Substitutions in a nanobody against a DUF6843 domain-containing protein

The target is a DUF6843 domain-containing protein from Sphingobacterium; the sequence shown may be one domain of it.

Target sequence: MKYLFFISIILFMAGCTSKGEDVIYVLPHGYTGKVIILYGQESGARKAYEGSKRLYNITETGVLKTQFAVDYNYKLFPEVYYDNNGKRIKIPVVADLTEAENSRVVATLATTGKLYGADGNIEFEYSIFYVGTNEQIRRSSEEVAKIDLRHLVKE

The binder is a nanobody, a single antibody domain of 120 residues that reaches its target mainly through three loops, CDR1, CDR2 and CDR3.

Starting nanobody: EVQLVESGGGLVQPGGSLRLSCTTSTSLFIFMDLGWYRQAPGKQRELVASITPFGDTYYADSMKGRFTISRDNARNTVFLEMNNLTTEDTAVYYCNANLNRFFGGSYSYWGQGTQVTVSS

Modelled complex:
């Protein structure tokens, strides 16, 4: 009886950290600026997959509400594409803005966060990255500092 | 590699005000959660305020209404406006930055601290 309890605890910890789903982002052709994913939204886009990878189709505003829960256990760099009438054009993903050329469009690595309600409970979770040249990304980051995420969830 | 440099500390009378600044040259600033902590002699370091990349703020209960945290992404700078200071606010104030990436892990960076002294 007690040994089954310990086995369950071990399996639970391993199960909580064992699997991540890799990610594909598809952007409208020519989009530059912020990309914000709002997770766990009932009114959000239905879960979509391409093979075993999560497929996020980003809207023209750079914001996607999704029914997917956030997944902190991914293994690989995400793939990021423009979609030009069904033809995908790969966007390089960079870990640091200093890796990008001033004239080329890149995607940054995403960061994740949580928004808490007044009661201290998690209201929703999000991730954000940027797409553009170095200058476009920096300008977008100044505008992002003024965004009300709770308003975006309601839209 | 990431260096945080605080400024704006000093001596102030009770009821006075100070503005602390913390700046860095890293391009990663725009992705960071930023915060101010303080440590008085003989006490543990405590959170004062924090701010997300979206400008959402959190304050410890004793600082609400007196202190304001803000960020300027164009200048890679985070601020702490401190009003109605008392002798209990005397401490070394530290800038903190946290980077939470989905690849490459999480990192926490600290400044060297700036002294704030409130005395008559």
């Amino acid at each position: 009886m007690k040994y089954l309890f310990f086995i369950s605890i071990i399996l639970f910890m391993a199960g909580c950290t064992s699997k991540g789903e890799d990610v594909i982002y598809v952007l409208p052709h020519g989009y530059t600026g912020k990309v914000i994913i709002l997770y766990g939204q009932e009114s959000g886009a239905r879960k979509a997959y391409e093979g075993s990878k999560r497929l996020y189709n980003i809207t023209e505003t750079g914001v996607l509400k999704t029914q997917f829960a956030v997944d902190y256990n991914y293994k690989l760099f995400p793939e990021v594409y423009y979609d030009n009438n069904g033809k995908r054009i790969k966007i390089p993903v960079v870990a640091d803005l200093t890796e990008a050329e001033n004239s080329r469009v890149v995607a940054t690595l995403a960061t994740t966060g949580k928004l808490y309600g007044a009661d201290g409970n998690i209201e929703f979770e999000y991730s954000i990255f940027y797409v553009g040249t170095n200058e476009q990304i920096r300008r977008s980051s100044e505008e992002v500092a003024k965004i009300d995420l709770r308003h975006l969830v309601k839209e | 590699e990431v260096q945080l440099v605080e400024s704006g500390g000093g001596l102030v009378q009770p009821g006075g005000s100070l503005r602390l600044s913390c700046t860095t040259s890293t391009s990663l600033f725009i992705f960071m959660d930023l915060g101010w902590y303080r440590q008085a002699p003989g006490k543990q370091r405590e959170l004062v305020a924090s701010i997300t990349p979206f400008g959402d703020t959190y304050y410890a209960d004793s600082m609400k209404g007196r202190f304001t945290i803000s960020r300027d992404n164009a200048r890679n700078t985070v601020f702490l406006e401190m009003n109605n200071l008392t002798t209990e606010d005397t401490a070394v104030y530290y800038c903190n930055a946290n980077l939470n990436r989905f690849f490459g892990g999480s990192y926490s960076y600290w400044g060297q601290g700036t002294q704030v002294t409130v005395s008559s």

Residues in both chains are numbered sequentially from the first one shown, not by an antibody scheme. Every structure and every outcome below is a computational prediction; none comes from a binding experiment.

The site on the target combines strands, helices and loops. In the starting model, F54 in CDR2 sits among the target's I36, Y126, I128, V144, I147 and L149, a largely apolar pocket. CDR1 places F31 against T108, T111 and Y130, and I30 against Y130 and S141, while S27 hydrogen-bonds to D96. CDR3 lies along another stretch: R101 reaches the backbone of A95, F102 touches Y74 and A110, and F103 meets F77. Each mutant below is compared with the incumbent, the best design so far, which at first is the starting nanobody.

The first mutant carries two substitutions, F31Y in CDR1 and F54Y in CDR2. Both original phenylalanines are buried against the target, F31 by T108, T111 and Y130, and F54 in the apolar pocket. The double mutant is a far poorer predicted binder, so the incumbent stays. The model no longer settles on a reliable placement for either tyrosine. Each substitution adds a polar hydroxyl to a ring in mostly apolar surroundings, which may be unfavorable, but the pair cannot show which one does the damage.

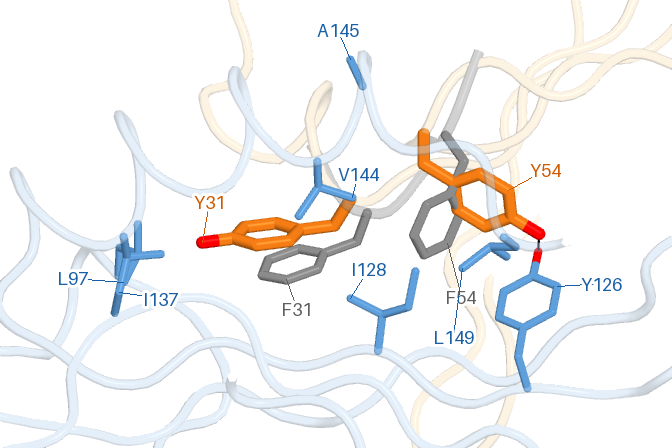
F31Y and F54Y mutant, close-up at F54Y, with the old side chain in gray, the new one in orange and target residues including Y126, I128, V144 and L149 in blue. These views use one predicted model apiece and draw its polar contacts as dashes; the text follows the consensus of the predictions, so the two can differ.

The next mutant is T52N, also in CDR2. In the incumbent, T52 makes only marginal contact with the target's Y126. Predicted binding is improved, and T52N is carried forward. N52 now hydrogen-bonds to Y126, and F103 in CDR3 additionally touches P78. A likely reason is that the amide of asparagine gives Y126 a polar partner that threonine did not supply.

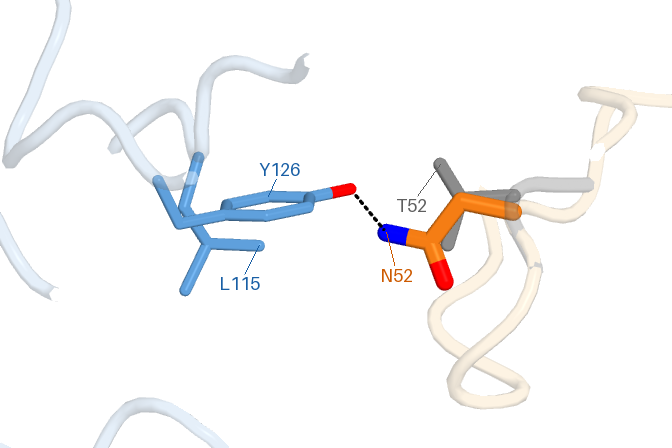
Close-up of T52N, with the target's L115 and Y126.

Attention moves to CDR3 with R101M. The arginine hydrogen-bonds to the backbone of the target's A95 and rests against T111. The mutant is a poorer predicted binder and is set aside. M101 lies against L109 instead, and the link to A95 is gone. Methionine is flexible but uncharged, and its side chain is a poor replacement for a hydrogen-bonding arginine, which probably accounts for the loss.

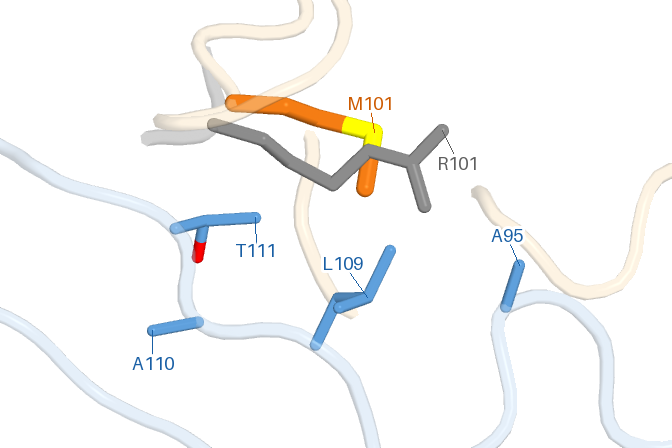
Close-up of R101M, with the target's A95, L109, A110 and T111.

R101L tests a different apolar side chain in the same place, again giving up the arginine's contacts with A95 and T111. Here too predicted binding is reduced, and the incumbent remains. L101 touches L109, much as methionine does, and F103 gains a contact with V23. Neither gain appears to make up for the missing hydrogen bond to A95.

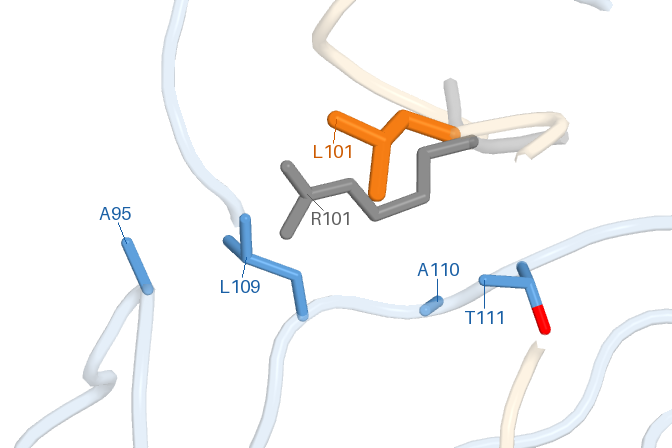
Close-up of R101L, with the target's A95, L109, A110 and T111.

The following mutant combines N52Y with R101M. It replaces the asparagine that hydrogen-bonds to Y126 as well as the arginine that holds the backbone of A95. This is a far poorer predicted binder, and it is not kept. Y52 finds no lasting contact with the target. M101 touches L109, and its own backbone hydrogen-bonds to Y74. Two side-chain hydrogen bonds disappear together, a plausible cause of the decline. R101M alone is already harmful, though less so, which hints that N52Y adds to the harm; N52Y is never tested by itself.

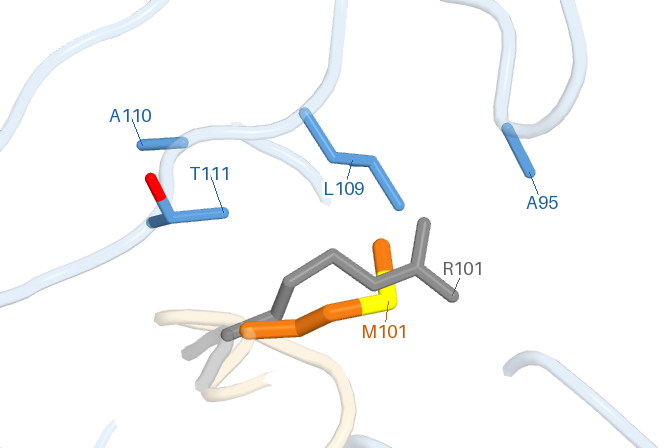
Close-up of R101M in the mutant that also carries N52Y, with the target's A95, L109, A110 and T111.

N100T changes the CDR3 residue beside R101. N100 pairs with the target's T112 through a hydrogen bond between the two backbones. The mutant is a poorer predicted binder, and the incumbent is unchanged. Yet T100 keeps exactly that backbone pairing, and no other contact is seen to shift. The contacts therefore do not explain the result.

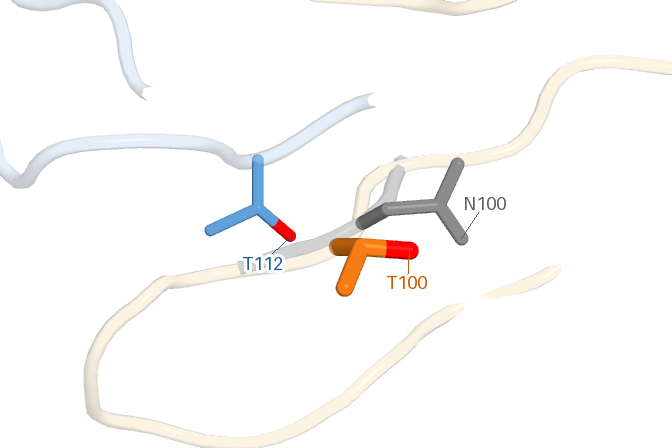
Close-up of N100T, with the target's T112.

Back in CDR1, F31W swaps one aromatic side chain for a larger one. F31 lies against T108, T111 and Y130. Predicted binding is greatly reduced, and the substitution is dropped. W31 nevertheless retains all three contacts and adds one with L97, so a count of neighbors would mislead here. The greater bulk of tryptophan may fit the space poorly, although the contacts themselves do not prove it.

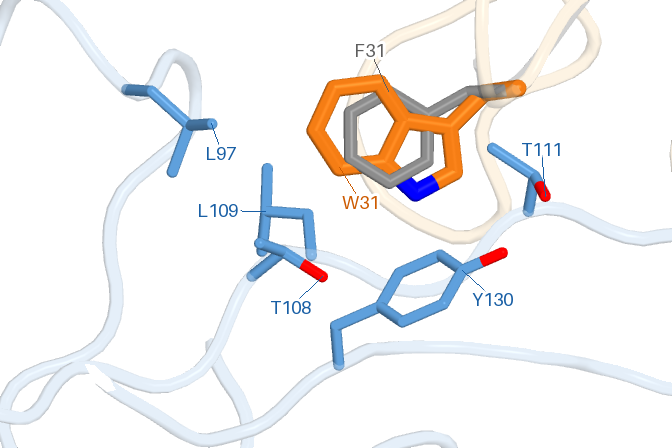
Close-up of F31W, with the target's L97, T108, L109, T111 and Y130.

F31H keeps a ring at the position but makes it smaller and more polar, in place of a phenylalanine touching T108, T111 and Y130. The result is again a far poorer predicted binder, and F31 stays. H31 holds on to Y130 alone, while F102 in CDR3 loses its contacts with V70 and Y72. The polarity of histidine is a likely handicap beside this partly apolar surface.

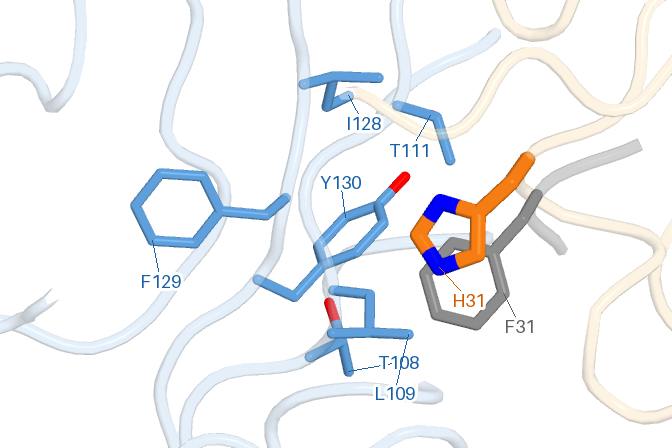
Close-up of F31H, with the target's T108, L109, T111, I128, F129 and Y130.

With F31N, the same phenylalanine and its three contacts give way to a small polar side chain. This mutant is a poorer predicted binder, though the drop is less severe than for histidine or tryptophan. The incumbent stands. N31 hydrogen-bonds to T111 and to the backbone of L109, but its contacts with T108 and Y130 are lost. In CDR3, F102 exchanges V70 and Y72 for P78, and F103 leaves P78. New hydrogen bonds seem not to repay the loss of apolar contact.

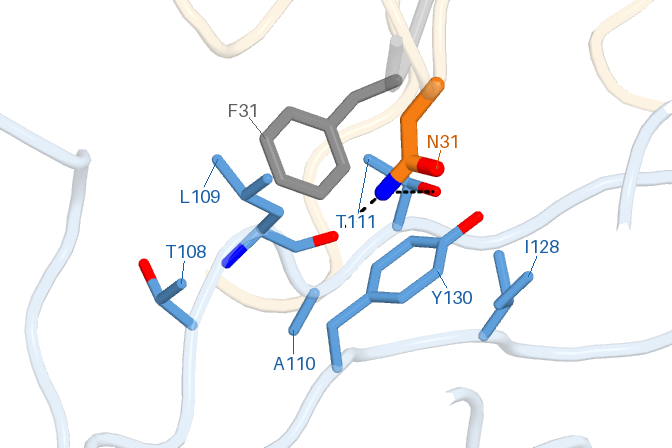
Close-up of F31N, with the target's T108, L109, A110, T111, I128 and Y130.

F31L replaces the ring, with its contacts to T108, T111 and Y130, by a smaller, branched apolar side chain. This time the mutant is a better predicted binder and becomes the incumbent. L31 touches T111, I128 and Y130, giving up T108 but gaining I128, and the backbone of N100 hydrogen-bonds to T111. There are losses too: F102 leaves V70 and Y72, and F103 leaves P78. Leucine probably suits this spot because it remains apolar while taking up less room than an aromatic ring.

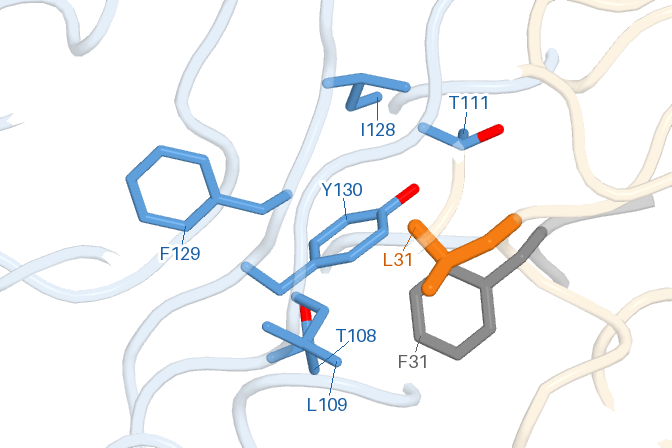
Close-up of F31L, with the target's T108, L109, T111, I128, F129 and Y130.

The next mutant pairs S27A in CDR1 with F54R in CDR2. S27 hydrogen-bonds to D96 and to the backbone of L97, and F54 fills the pocket formed by I36, Y126, I128, V144, I147 and L149. Together they give a far poorer predicted binder, and neither is retained. The model offers no dependable position for A27 or R54. Placing a positive charge among so many apolar side chains is a probable problem, but the serine's lost hydrogen bonds may contribute, and the two effects cannot be separated.

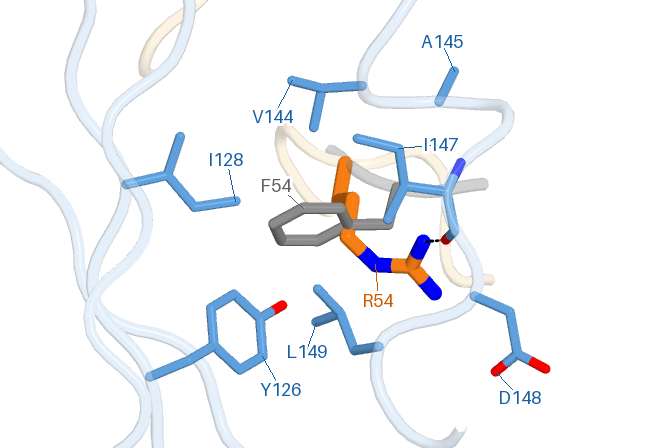
Close-up of F54R in the mutant that also carries S27A, with target residues including Y126, I128, V144, I147 and L149.

G55S and G104L then fill in two glycines, one in CDR2 and one in CDR3. G55 only grazes the target's A145, and G104 only grazes Y74. Predicted binding is improved, and both substitutions are carried forward. S55 hydrogen-bonds to the backbone of A145, whereas L104 makes just a slight contact with L109. Elsewhere, A74 meets E142, R101 hydrogen-bonds to the backbone of A95, and F102 touches Y72. The new serine hydroxyl offers a simple explanation for part of the gain, but the share due to each substitution is unknown.

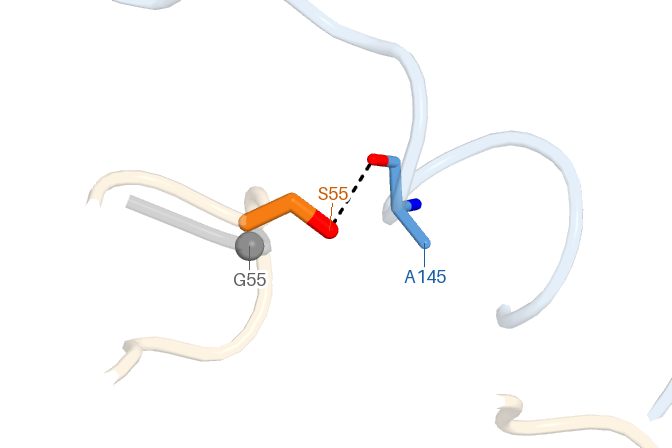
Close-up of G55S in the mutant that also carries G104L, with the target's A145.

Another pair follows: Y58I in CDR2 and F102Q in CDR3. Y58 has no lasting contact with the target, while F102 lies against V70, Y72, Y74, A110, T112 and S127. The double mutant is a better predicted binder and replaces the incumbent. I58 now touches Y116. Q102 hydrogen-bonds to Y25, pairs backbone to backbone with A110, and contacts Y25, Y74, P78 and A110. Around them, N100 hydrogen-bonds to T112, R101 touches A95 and L104 settles against L109. Glutamine's polar side chain can answer the hydroxyl of Y25 as phenylalanine cannot, a likely benefit, though Y58I may share the credit.

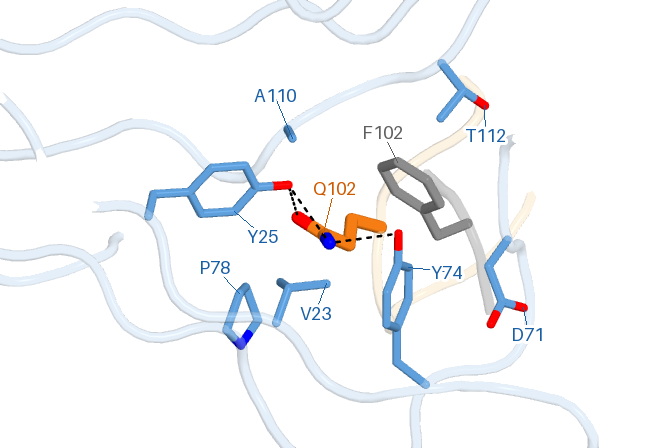
Close-up of F102Q in the mutant that also carries Y58I, with target residues including Y25, Y74, P78, A110 and T112.

D56G and I58F both alter CDR2. D56 forms a salt bridge with the target's R150 and lies against L115, and I58 touches Y116. The mutant is a poorer predicted binder, so the incumbent holds. Neither G56 nor F58 keeps a lasting contact, although S27 gains a hydrogen bond to D96. Glycine has no charge to offer R150, which plausibly explains some of the loss; the part played by I58F is unresolved.

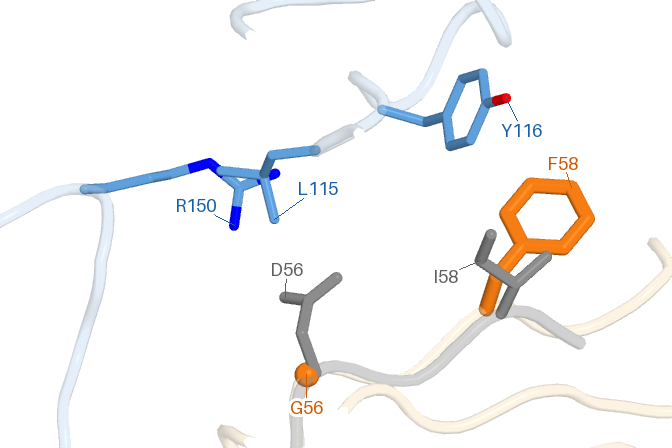
Close-up of D56G and I58F, with the target's L115, Y116 and R150.

S55A is next combined with R101K. S55 hydrogen-bonds to the backbone of A145, and R101 does the same to the backbone of A95 while also touching A95 and L109. Predicted binding is reduced, and the pair is rejected. A55 only brushes A145, and K101 makes only faint contact with A95, A110 and T111. N100 also loses its hydrogen bond to T112, while L28 gains contact with D96. Both side-chain hydrogen bonds are missing, which may explain the decline, and lysine's positive charge does not restore the arginine's contacts.

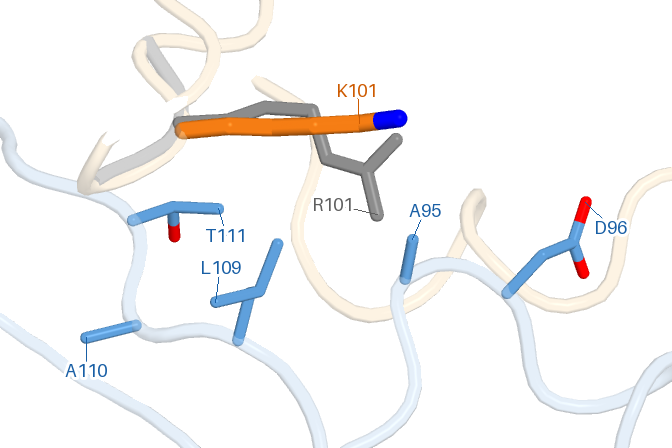
Close-up of R101K in the mutant that also carries S55A, with the target's A95, D96, L109, A110 and T111.

F54H returns to the pocket made by I36, Y126, I128, V144, I147 and L149, this time as a single substitution. It is a far poorer predicted binder, and F54 is kept. H54 hydrogen-bonds to Y126 and touches Y126, V144 and L149, but it no longer reaches I36, I128 or I147. Nearby, the salt bridge from D56 to R150 is lost, as are the contacts of L31 with I128 and I58 with Y116. L28 gains D96 and Q102 gains T112. The more polar histidine ring probably suits this apolar pocket less well than phenylalanine does.

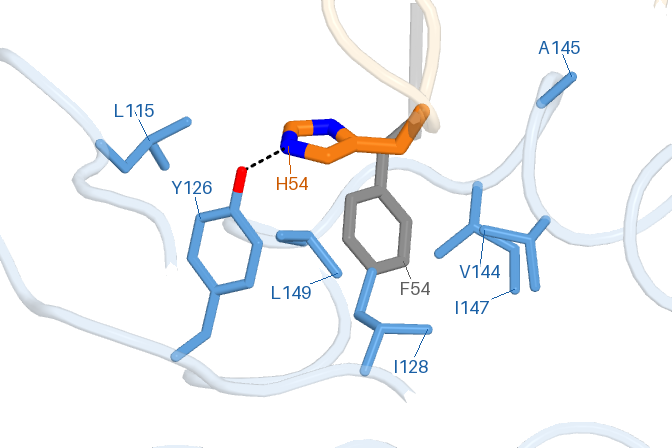
Close-up of F54H, with target residues including Y126, I128, V144, I147 and L149.

No mutant remains to be compared. The best design is therefore the incumbent that carries F31L, T52N, G55S, Y58I, F102Q and G104L. It is a far better predicted binder than the starting nanobody, and its interface is modelled with confidence.

Final nanobody: EVQLVESGGGLVQPGGSLRLSCTTSTSLFILMDLGWYRQAPGKQRELVASINPFSDTIYADSMKGRFTISRDNARNTVFLEMNNLTTEDTAVYYCNANLNRQFLGSYSYWGQGTQVTVSS

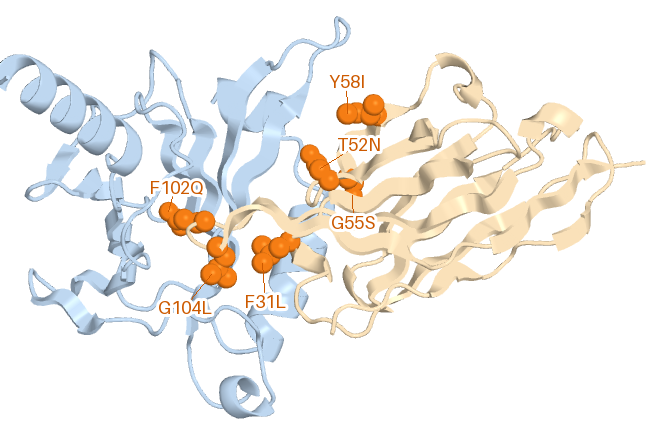
The whole final complex, with the target in pale blue, the nanobody in pale orange and the side chains that differ from the start as orange spheres.

For this target, the predictions favor a nanobody that fills the apolar pocket with F54. Histidine alone is strongly disfavored there, and tyrosine and arginine fare badly too, though each was tested alongside another substitution. Position 31 calls for a compact apolar side chain: leucine is preferred to phenylalanine, while tryptophan, histidine and asparagine all do worse, and tyrosine fails in a pair.

Around these apolar contacts, the predictions favor well-placed polar groups. N52 serves Y126, and R101 holds the backbone of A95; methionine and leucine are each poorer at 101, and lysine looks no better in its pair. S55 toward A145, D56 toward R150 and Q102 toward Y25 also appear useful, but their evidence comes from paired substitutions. So does the evidence for I58 and L104. N100 is best left alone, for reasons the contacts do not reveal. What to avoid is polarity or charge in the F54 pocket, excess bulk at position 31, and trading an established hydrogen bond for a loose apolar contact.